The starting design was a 63-residue minibinder whose three helices lay against a largely helical patch on its target, a Ni,Fe-hydrogenase maturation factor from the Terrabacteria group.

Target sequence: MCRCLRRRKWRSKLVEQEMKEKILVLGVGNLILSDEGAGVHLARRLQELDLPDCVEVQDGGTQGLELLGYMDDVAKLIIVDCVKAGEEPGSIYRFEPDAIDVIPKKYKISFHDLGIYDFIRIAQAMEVLPPTVIFGIEPETFAWGESLSPSVEAKMDKLEGFVLGEIEEGVRGLGAGGL

Starting binder sequence: GLADLFIALYNAMTPSEKREFHRLLKRQLAKAAAQPPTAENRRRMYARVLELLDEGVPASAAQ

This is the structural model for those sequences.
Amino acid sequence: MCRCLRRRKWRSKLVEQEMKEKILVLGVGNLILSDEGAGVHLARRLQELDLPDCVEVQDGGTQGLELLGYMDDVAKLIIVDCVKAGEEPGSIYRFEPDAIDVIPKKYKISFHDLGIYDFIRIAQAMEVLPPTVIFGIEPETFAWGESLSPSVEAKMDKLEGFVLGEIEEGVRGLGAGGL
Amino acid sequence: GLADLFIALYNAMTPSEKREFHRLLKRQLAKAAAQPPTAENRRRMYARVLELLDEGVPASAAQ
Repeated sequence: MCRCLRRRKWRSKLVEQEMKEKILVLGVGNLILSDEGAGVHLARRLQELDLPDCVEVQDGGTQGLELLGYMDDVAKLIIVDCVKAGEEPGSIYRFEPDAIDVIPKKYKISFHDLGIYDFIRIAQAMEVLPPTVIFGIEPETFAWGESLSPSVEAKMDKLEGFVLGEIEEGVRGLGAGGL
Repeated sequence: GLADLFIALYNAMTPSEKREFHRLLKRQLAKAAAQPPTAENRRRMYARVLELLDEGVPASAAQ
């Protein structure tokens, strides 16, 4: 039984100050190239859901260096993208920034020159990248079109479920960090 | 590419220069966020950021 705890009761009142933080979900890709738009399509599906106020979902486009401007408020970053890693179309990947060099640049296609992965590398070097998870889905086609291929479309519910699970984990972490 | 150049220039900074760069960068990004999101404004913002990287050795703060 520690006497110190009784002498420090006044300290517990000072621990009420909390910063509101957010979970940021970025769907990236190109909607007019079929499966390359998969991340944006998923973001749009998430925007139809009634998510907690601390969750922000952005659909479309990379914002590159612009993202550095508000990473202070982001407790967790979730990226959803089309990732060509050589598996069957519709395969779903979950990885963290430390695994990025396994994926994009040499197999790519490179429509990933939109700056999101450049942002990640820069933010890591500056030590301002929040905890980050990337979800990828393997494309079948990049033909002109706004529709997902059958293989990718068939996996969108599963991908959504994985992303929602990651969102819920992040929201729980905000509650624990605030208390 | 641009990311490699940024990282190389940033890593060449001293801790003091990095702190100043973070402050100036945040100001530039806030200024850019107040502008219409056009390709020209984005290019202008990137040019300003590269200038900040190139000036990463601050002039001696004259006391």

From the binder's first helix, Ala3, Phe6, Ile7 and Tyr10 covered a surface formed by target residues Leu65, Asp118, Arg121, Ile122, Ala125 and Met126, while Asp4 made a salt bridge to Arg121. In the second helix, Phe21, His22 and Leu25 gathered around the target's Met126, Lys26 paired with its Asp72, and Leu29 rested on its Leu68 and Gly69. The third helix placed Arg42 and Met45 against the target's Glu66, and Tyr46 and Val49 against its Leu65.

Nothing was measured in the laboratory, and every structure and effect described here came from computational prediction. Each mutant was made from the best design so far and compared with it, and all substitutions were in the binder.

## Glu17Ile

Following Glu17Ile, the binder was predicted to hold the target about as tightly as the starting design did. Position 17, in the second helix, made no lasting contact with the target as either glutamate or isoleucine. Exchanging a negative charge for a branched hydrophobic group there seemed to matter little, and the starting design was retained.

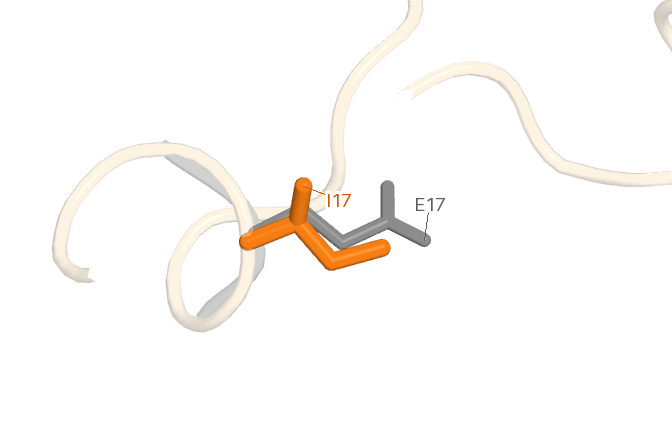
Glu17Ile is shown with the old binder laid onto the new pose, the old side chain gray and the new one orange; target residues, blue in these close-ups, were too distant to draw. In every panel, a dashed line is a polar contact in that particular model; the text counts only contacts that most of the models share.

## Met13Leu, Glu17Ile and Leu24Lys

Met13Leu, Glu17Ile and Leu24Lys were examined together, and they enhanced predicted binding. Position 13 lay in the loop after the first helix and the other two in the second helix, and none engaged the target before or after. Elsewhere, the binder's Tyr46 gained a hydrogen bond to the target's Glu66, which suggested a small adjustment of the fit. Glu17Ile had done little alone, but the gain could not be assigned to any single substitution. All three were carried forward.

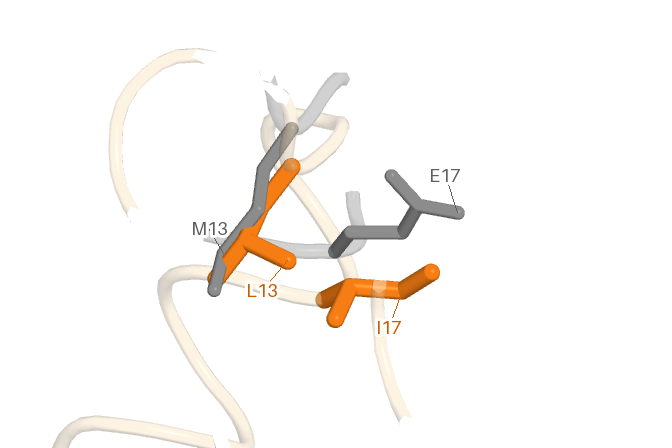
Met13Leu and Glu17Ile are shown, with no target residue near enough to draw.

## Pro58Arg

Checked in silico, Pro58Arg looked like an upgrade. Neither residue made a steady contact with the target from this position, late in the third helix, so the contacts did not explain the result. Proline lacks the backbone amide hydrogen used in helical hydrogen bonding, and arginine may have suited the helix better. This mutant became the best design so far.

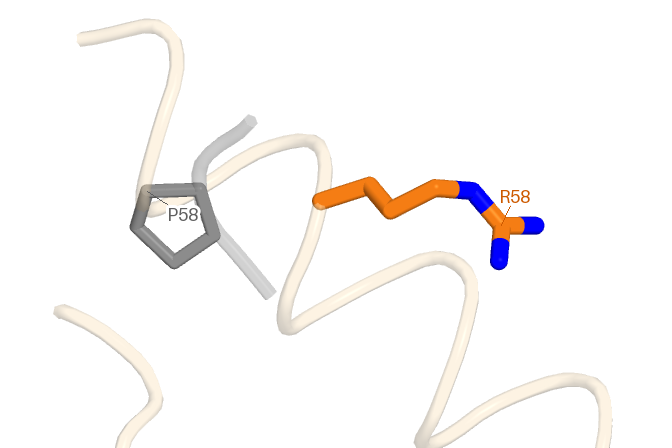
Pro58Arg is shown, with no target residue within drawing distance.

## Ala39Asp

With Ala39Asp, the binder was expected to bind far less tightly. Position 39, near the start of the third helix, had no stable target contact in either form, yet the pose shifted and the binder's Ala3 lost its contact with the target's Ile122. The new carboxylate may have disturbed the start of the helix or been disfavored by acidic target residues in that region, although no direct contact established a cause. Alanine was kept.

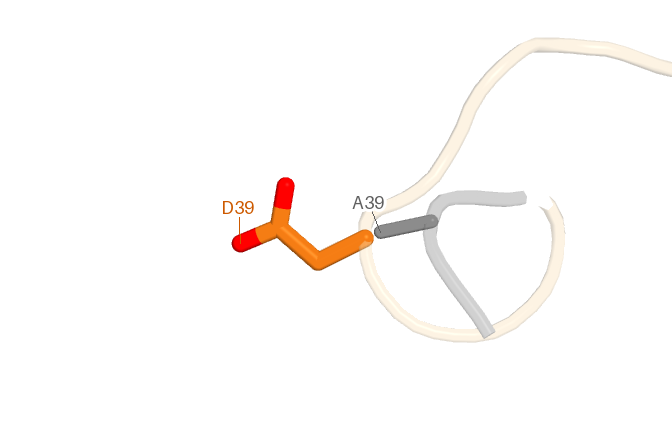
Ala39Asp is shown without target residues, as none lay close enough.

## His22Ser, Gln28Glu and Ala59Glu

The next mutant combined His22Ser, Gln28Glu and Ala59Glu, and computed binding was essentially unaffected. His22, in the second helix, had rested against the target's Met126, which the shorter serine only grazed. Positions 28 and 59, in the second and third helices, stayed clear of the target. The histidine contact therefore appeared dispensable, unless the glutamates had offset its loss. None of the three was adopted.

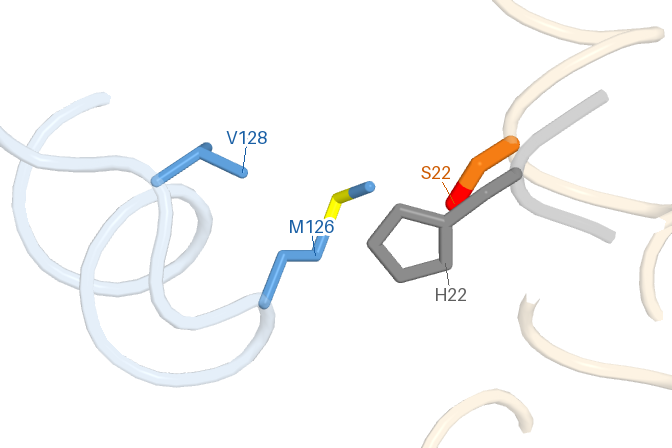
His22Ser is shown beside target residues Met126 and Val128.

## Asp54Glu

Asp54Glu made no appreciable difference in the prediction. The substitution lengthened a third-helix side chain by one methylene group and preserved its charge, and neither version held a contact with the target. So conservative a change outside the interface presumably had little to act on, and Asp54 remained.

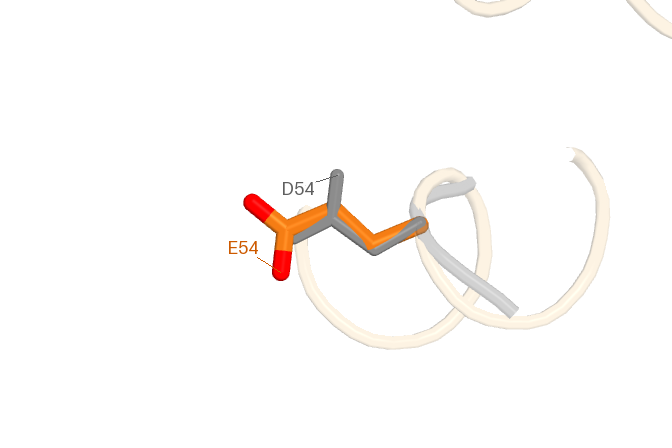
Asp54Glu is shown, with the target too far away to appear.

## Arg43Gln

After Arg43Gln, the binder was predicted to bind about as tightly as the best design so far. Arg43, in the third helix, had only brushed the target's Asp113, and glutamine made no persistent contact. Meanwhile, the binder's neighboring Arg42 formed a salt bridge with Asp113, which may have made up for what little was lost. The substitution was not carried forward.

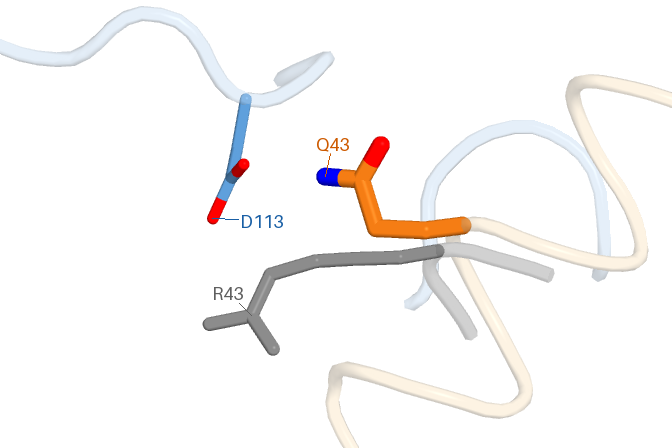
Arg43Gln is shown near the target's Asp113.

## Ile7Lys

When Ile7Lys was examined, predicted binding was greatly diminished. Ile7, in the first helix, had nestled against the target's Arg121, Ile122 and Ala125. With lysine, the binder could not be placed reliably on the target, so no new contacts could be described. The likely difficulty was that a charged group had been introduced onto a hydrophobic surface, next to an arginine of the same charge. Isoleucine was retained.

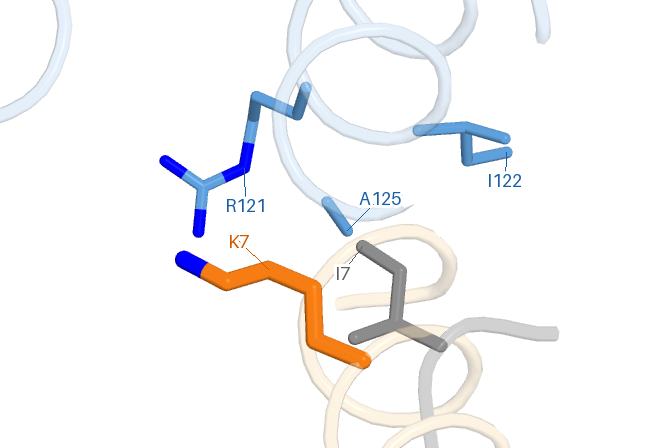
Ile7Lys is shown with target residues Arg121, Ile122 and Ala125.

## Asp4Thr

In silico, Asp4Thr appeared to be a downgrade. Asp4, in the first helix, had formed a salt bridge with the target's Arg121, and threonine made a hydrogen bond to the same residue. A neutral hydroxyl was apparently an incomplete replacement for a carboxylate opposite the positive guanidinium group. Aspartate stayed in place.

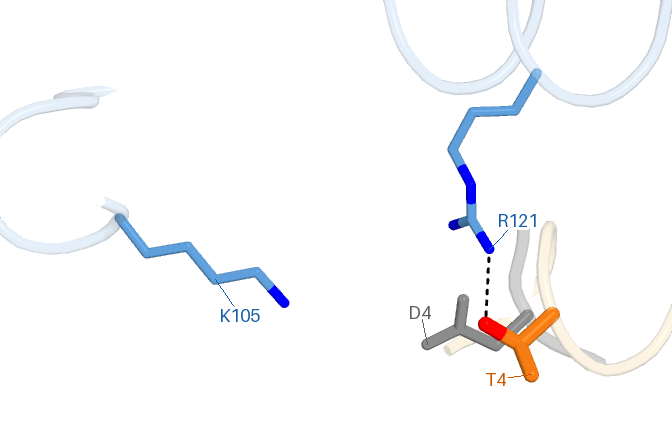
Asp4Thr is shown with the target's Lys105 and Arg121.

## Arg42Tyr

Following Arg42Tyr, the binder was expected to bind less tightly. In the best design so far, this third-helix arginine lay against the target's Gln63 and hydrogen-bonded to the backbone of its Leu114. Tyrosine made neither contact and leaned on the target's Glu66 instead. Arginine had found different partners in different models, including Glu66 and Asp113, so a flexible, positive side chain probably suited this acidic region better than a neutral ring. Arg42 was kept.

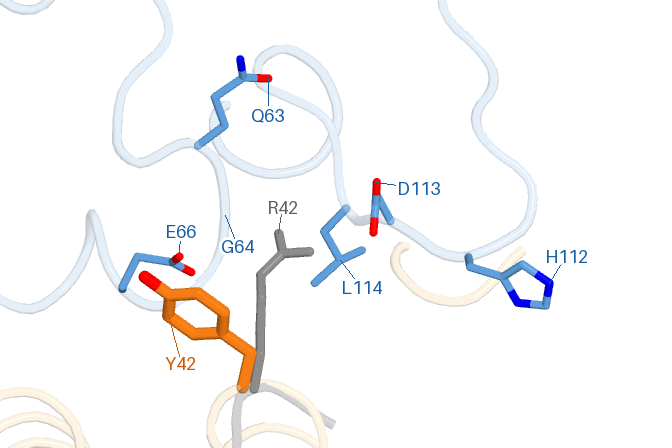
Arg42Tyr is shown among target residues Gln63, Gly64, Glu66, His112, Asp113 and Leu114.

## Leu5Arg

Leu5Arg enhanced computed binding. Although flanked by interface residues in the first helix, position 5 had no steady contact with the target as leucine or as arginine. The benefit was presumably indirect, perhaps because a charged side chain was better suited to solvent, but the contacts gave no explanation. This mutant became the best design so far.

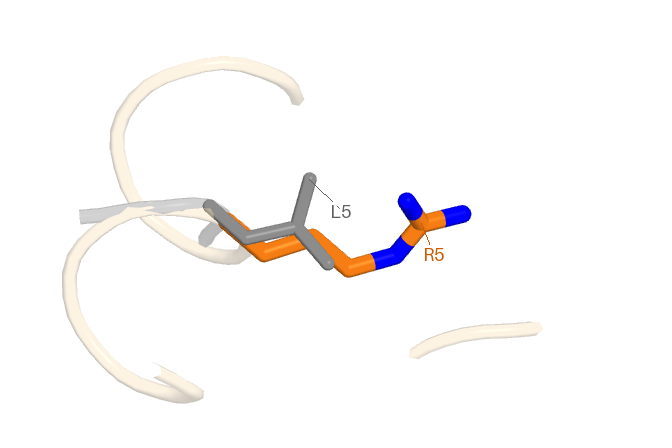
Leu5Arg is shown, with no target residue close enough to include.

## Lys26Asn

Checked computationally, Lys26Asn looked like an even trade. Lys26, in the second helix, had made a salt bridge with the target's Asp72, and the shorter, neutral asparagine made no lasting contact. Unlike the bridge from Asp4, this one seemed to contribute little, possibly because water competes well with exposed ion pairs. The best design so far stood, with its lysine.

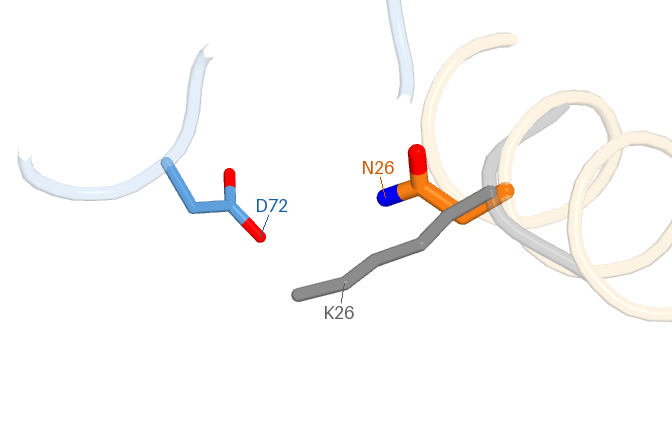
Lys26Asn is shown opposite the target's Asp72.

## Phe21Val

With Phe21Val, the binder was predicted to hold the target much less tightly. Phe21, in the second helix, had by then only a glancing contact with the target's Met126, and valine had no steady one. The binder's Tyr46 also lost its hydrogen bonds to the backbone of target residues Gly64 and Leu65. This effect on another helix suggested that the aromatic ring mainly supported the binder's own packing, which the smaller valine could not maintain. Phenylalanine was retained.

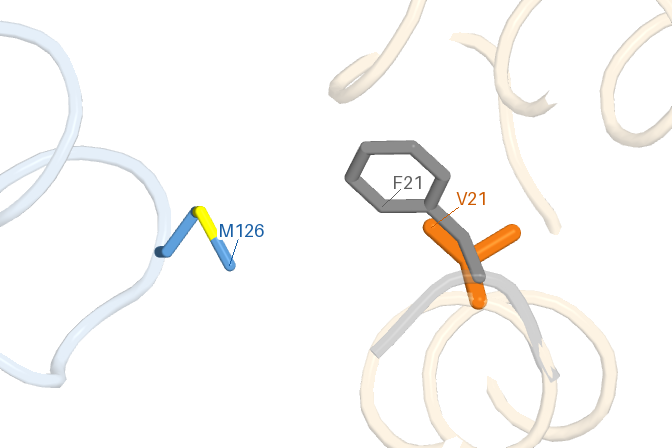
Phe21Val is shown with the target's Met126.

## Lys24Leu, Ala32Pro and Met45Phe

Lys24Leu, Ala32Pro and Met45Phe were introduced together, and modelled binding fell sharply. Positions 24 and 32, in the second helix, remained away from the target. In the third helix, Met45 had lain against the target's Glu66, whereas phenylalanine contacted its Leu65. The binder's Leu29 gained a contact with Glu66, and Tyr46 lost its hydrogen bonds to Glu66 and the Gly64 backbone.

Proline could have distorted the second helix, the bulkier ring could have displaced Tyr46, or restoring leucine at position 24 could have undone an earlier gain. These possibilities could not be separated, and all three substitutions were dropped.

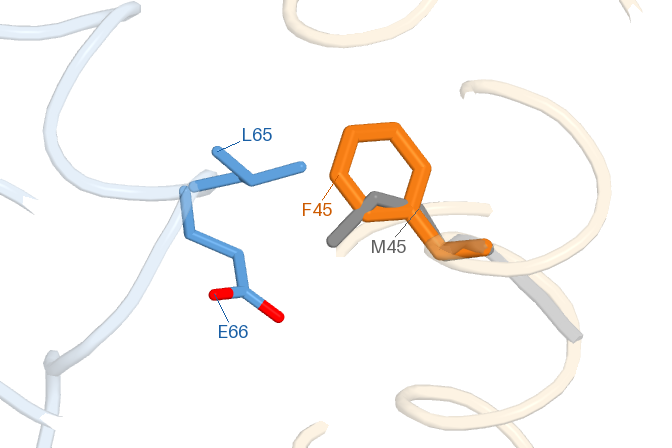
Met45Phe is shown beside target residues Leu65 and Glu66.

## Tyr46Phe

Tyr46Phe came out as a downgrade in the prediction. From the third helix, Tyr46 had contacted the target's Leu65, Asp113 and Leu114 while hydrogen-bonding to Glu66 and to the backbone of Gly64 and Leu65. Phenylalanine kept the contacts with both leucines but lost the hydrogen bonds and the contact with Asp113. Because the two residues differ only by a hydroxyl, the result pointed to that group as a polar anchor. Tyrosine was kept.

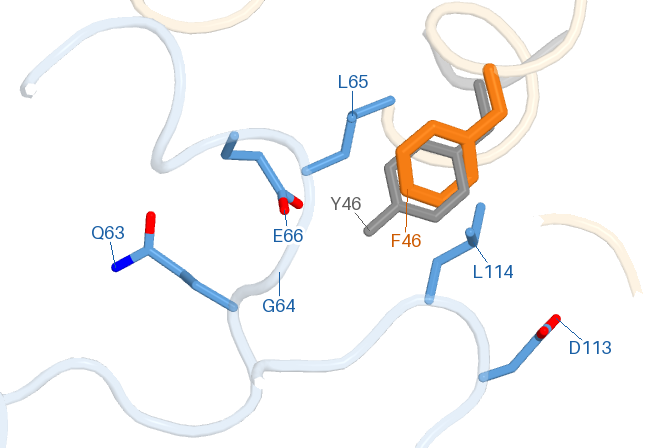
Tyr46Phe is shown with target residues Gln63, Gly64, Leu65, Glu66, Asp113 and Leu114.

## Ala3Glu

Following Ala3Glu, the binder was expected to bind far less tightly. Ala3, in the first helix, had fitted against the target's Asp118 and Ile122. Glutamate touched the same residues but brought its negative charge close to that of Asp118. Repulsion and added bulk probably unsettled the interface, since the binder's Tyr10 lost contact with the target's Ala125 and Tyr46 lost its hydrogen bond to the Gly64 backbone. A new contact between the binder's Leu29 and the target's Gly69 did not compensate, and alanine was retained.

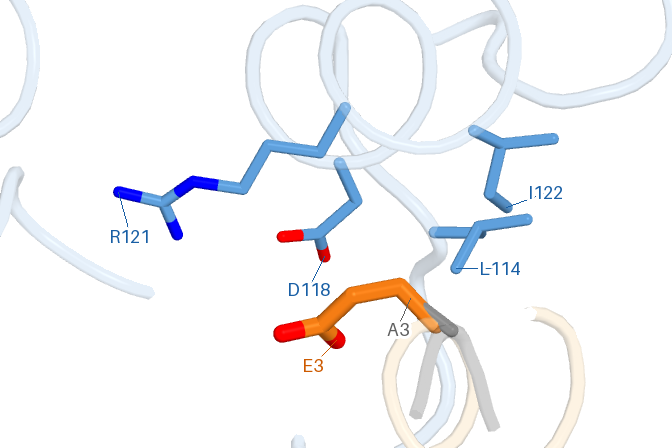
Ala3Glu is shown with target residues Leu114, Asp118, Arg121 and Ile122.

## The final design and the target's preferences

The best design overall was the Leu5Arg mutant, which also carried Met13Leu, Glu17Ile, Leu24Lys and Pro58Arg. It was predicted to bind far better than the starting design, with a confidently modelled interface.

Final binder sequence: GLADRFIALYNALTPSIKREFHRKLKRQLAKAAAQPPTAENRRRMYARVLELLDEGVRASAAQ

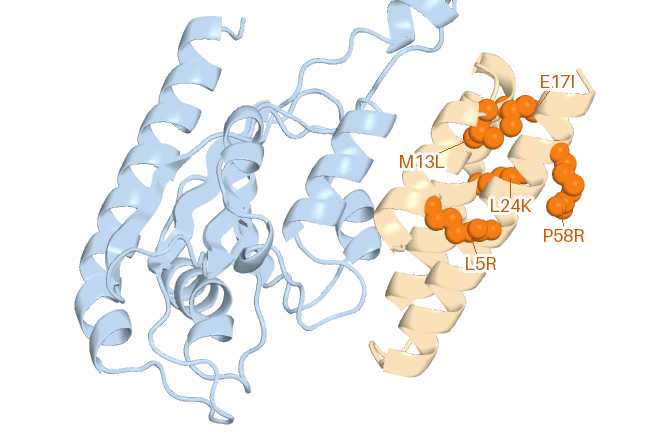
The whole final complex is shown with the target pale blue, the binder pale orange and the side chains that differ from the start as orange spheres.

None of the retained substitutions made steady contact with the target, so the predicted gains probably arose indirectly. At the interface itself, the predictions favored nonpolar cover for the target's Leu65, Ile122, Ala125 and Met126. The binder's Ile7 was particularly sensitive, while the roles of Phe6, Tyr10, Leu25 and Val49 rested on their contacts alone. Around this patch, the predictions favored a small, uncharged residue at binder position 3 beside the target's Asp118, a carboxylate at 4 facing Arg121, arginine at 42 near Glu66 and Asp113, and tyrosine at 46 with its hydroxyl reaching Glu66 and the Gly64 and Leu65 backbone. They also favored a large hydrophobic residue at 21, apparently as internal support.

The binder's His22, Lys26 and Arg43 appeared more replaceable. The predictions argued against lysine at 7, acidic residues at 3 or 39, a smaller side chain such as valine at 21, and changes that cost Tyr46 its hydrogen bonds to the target.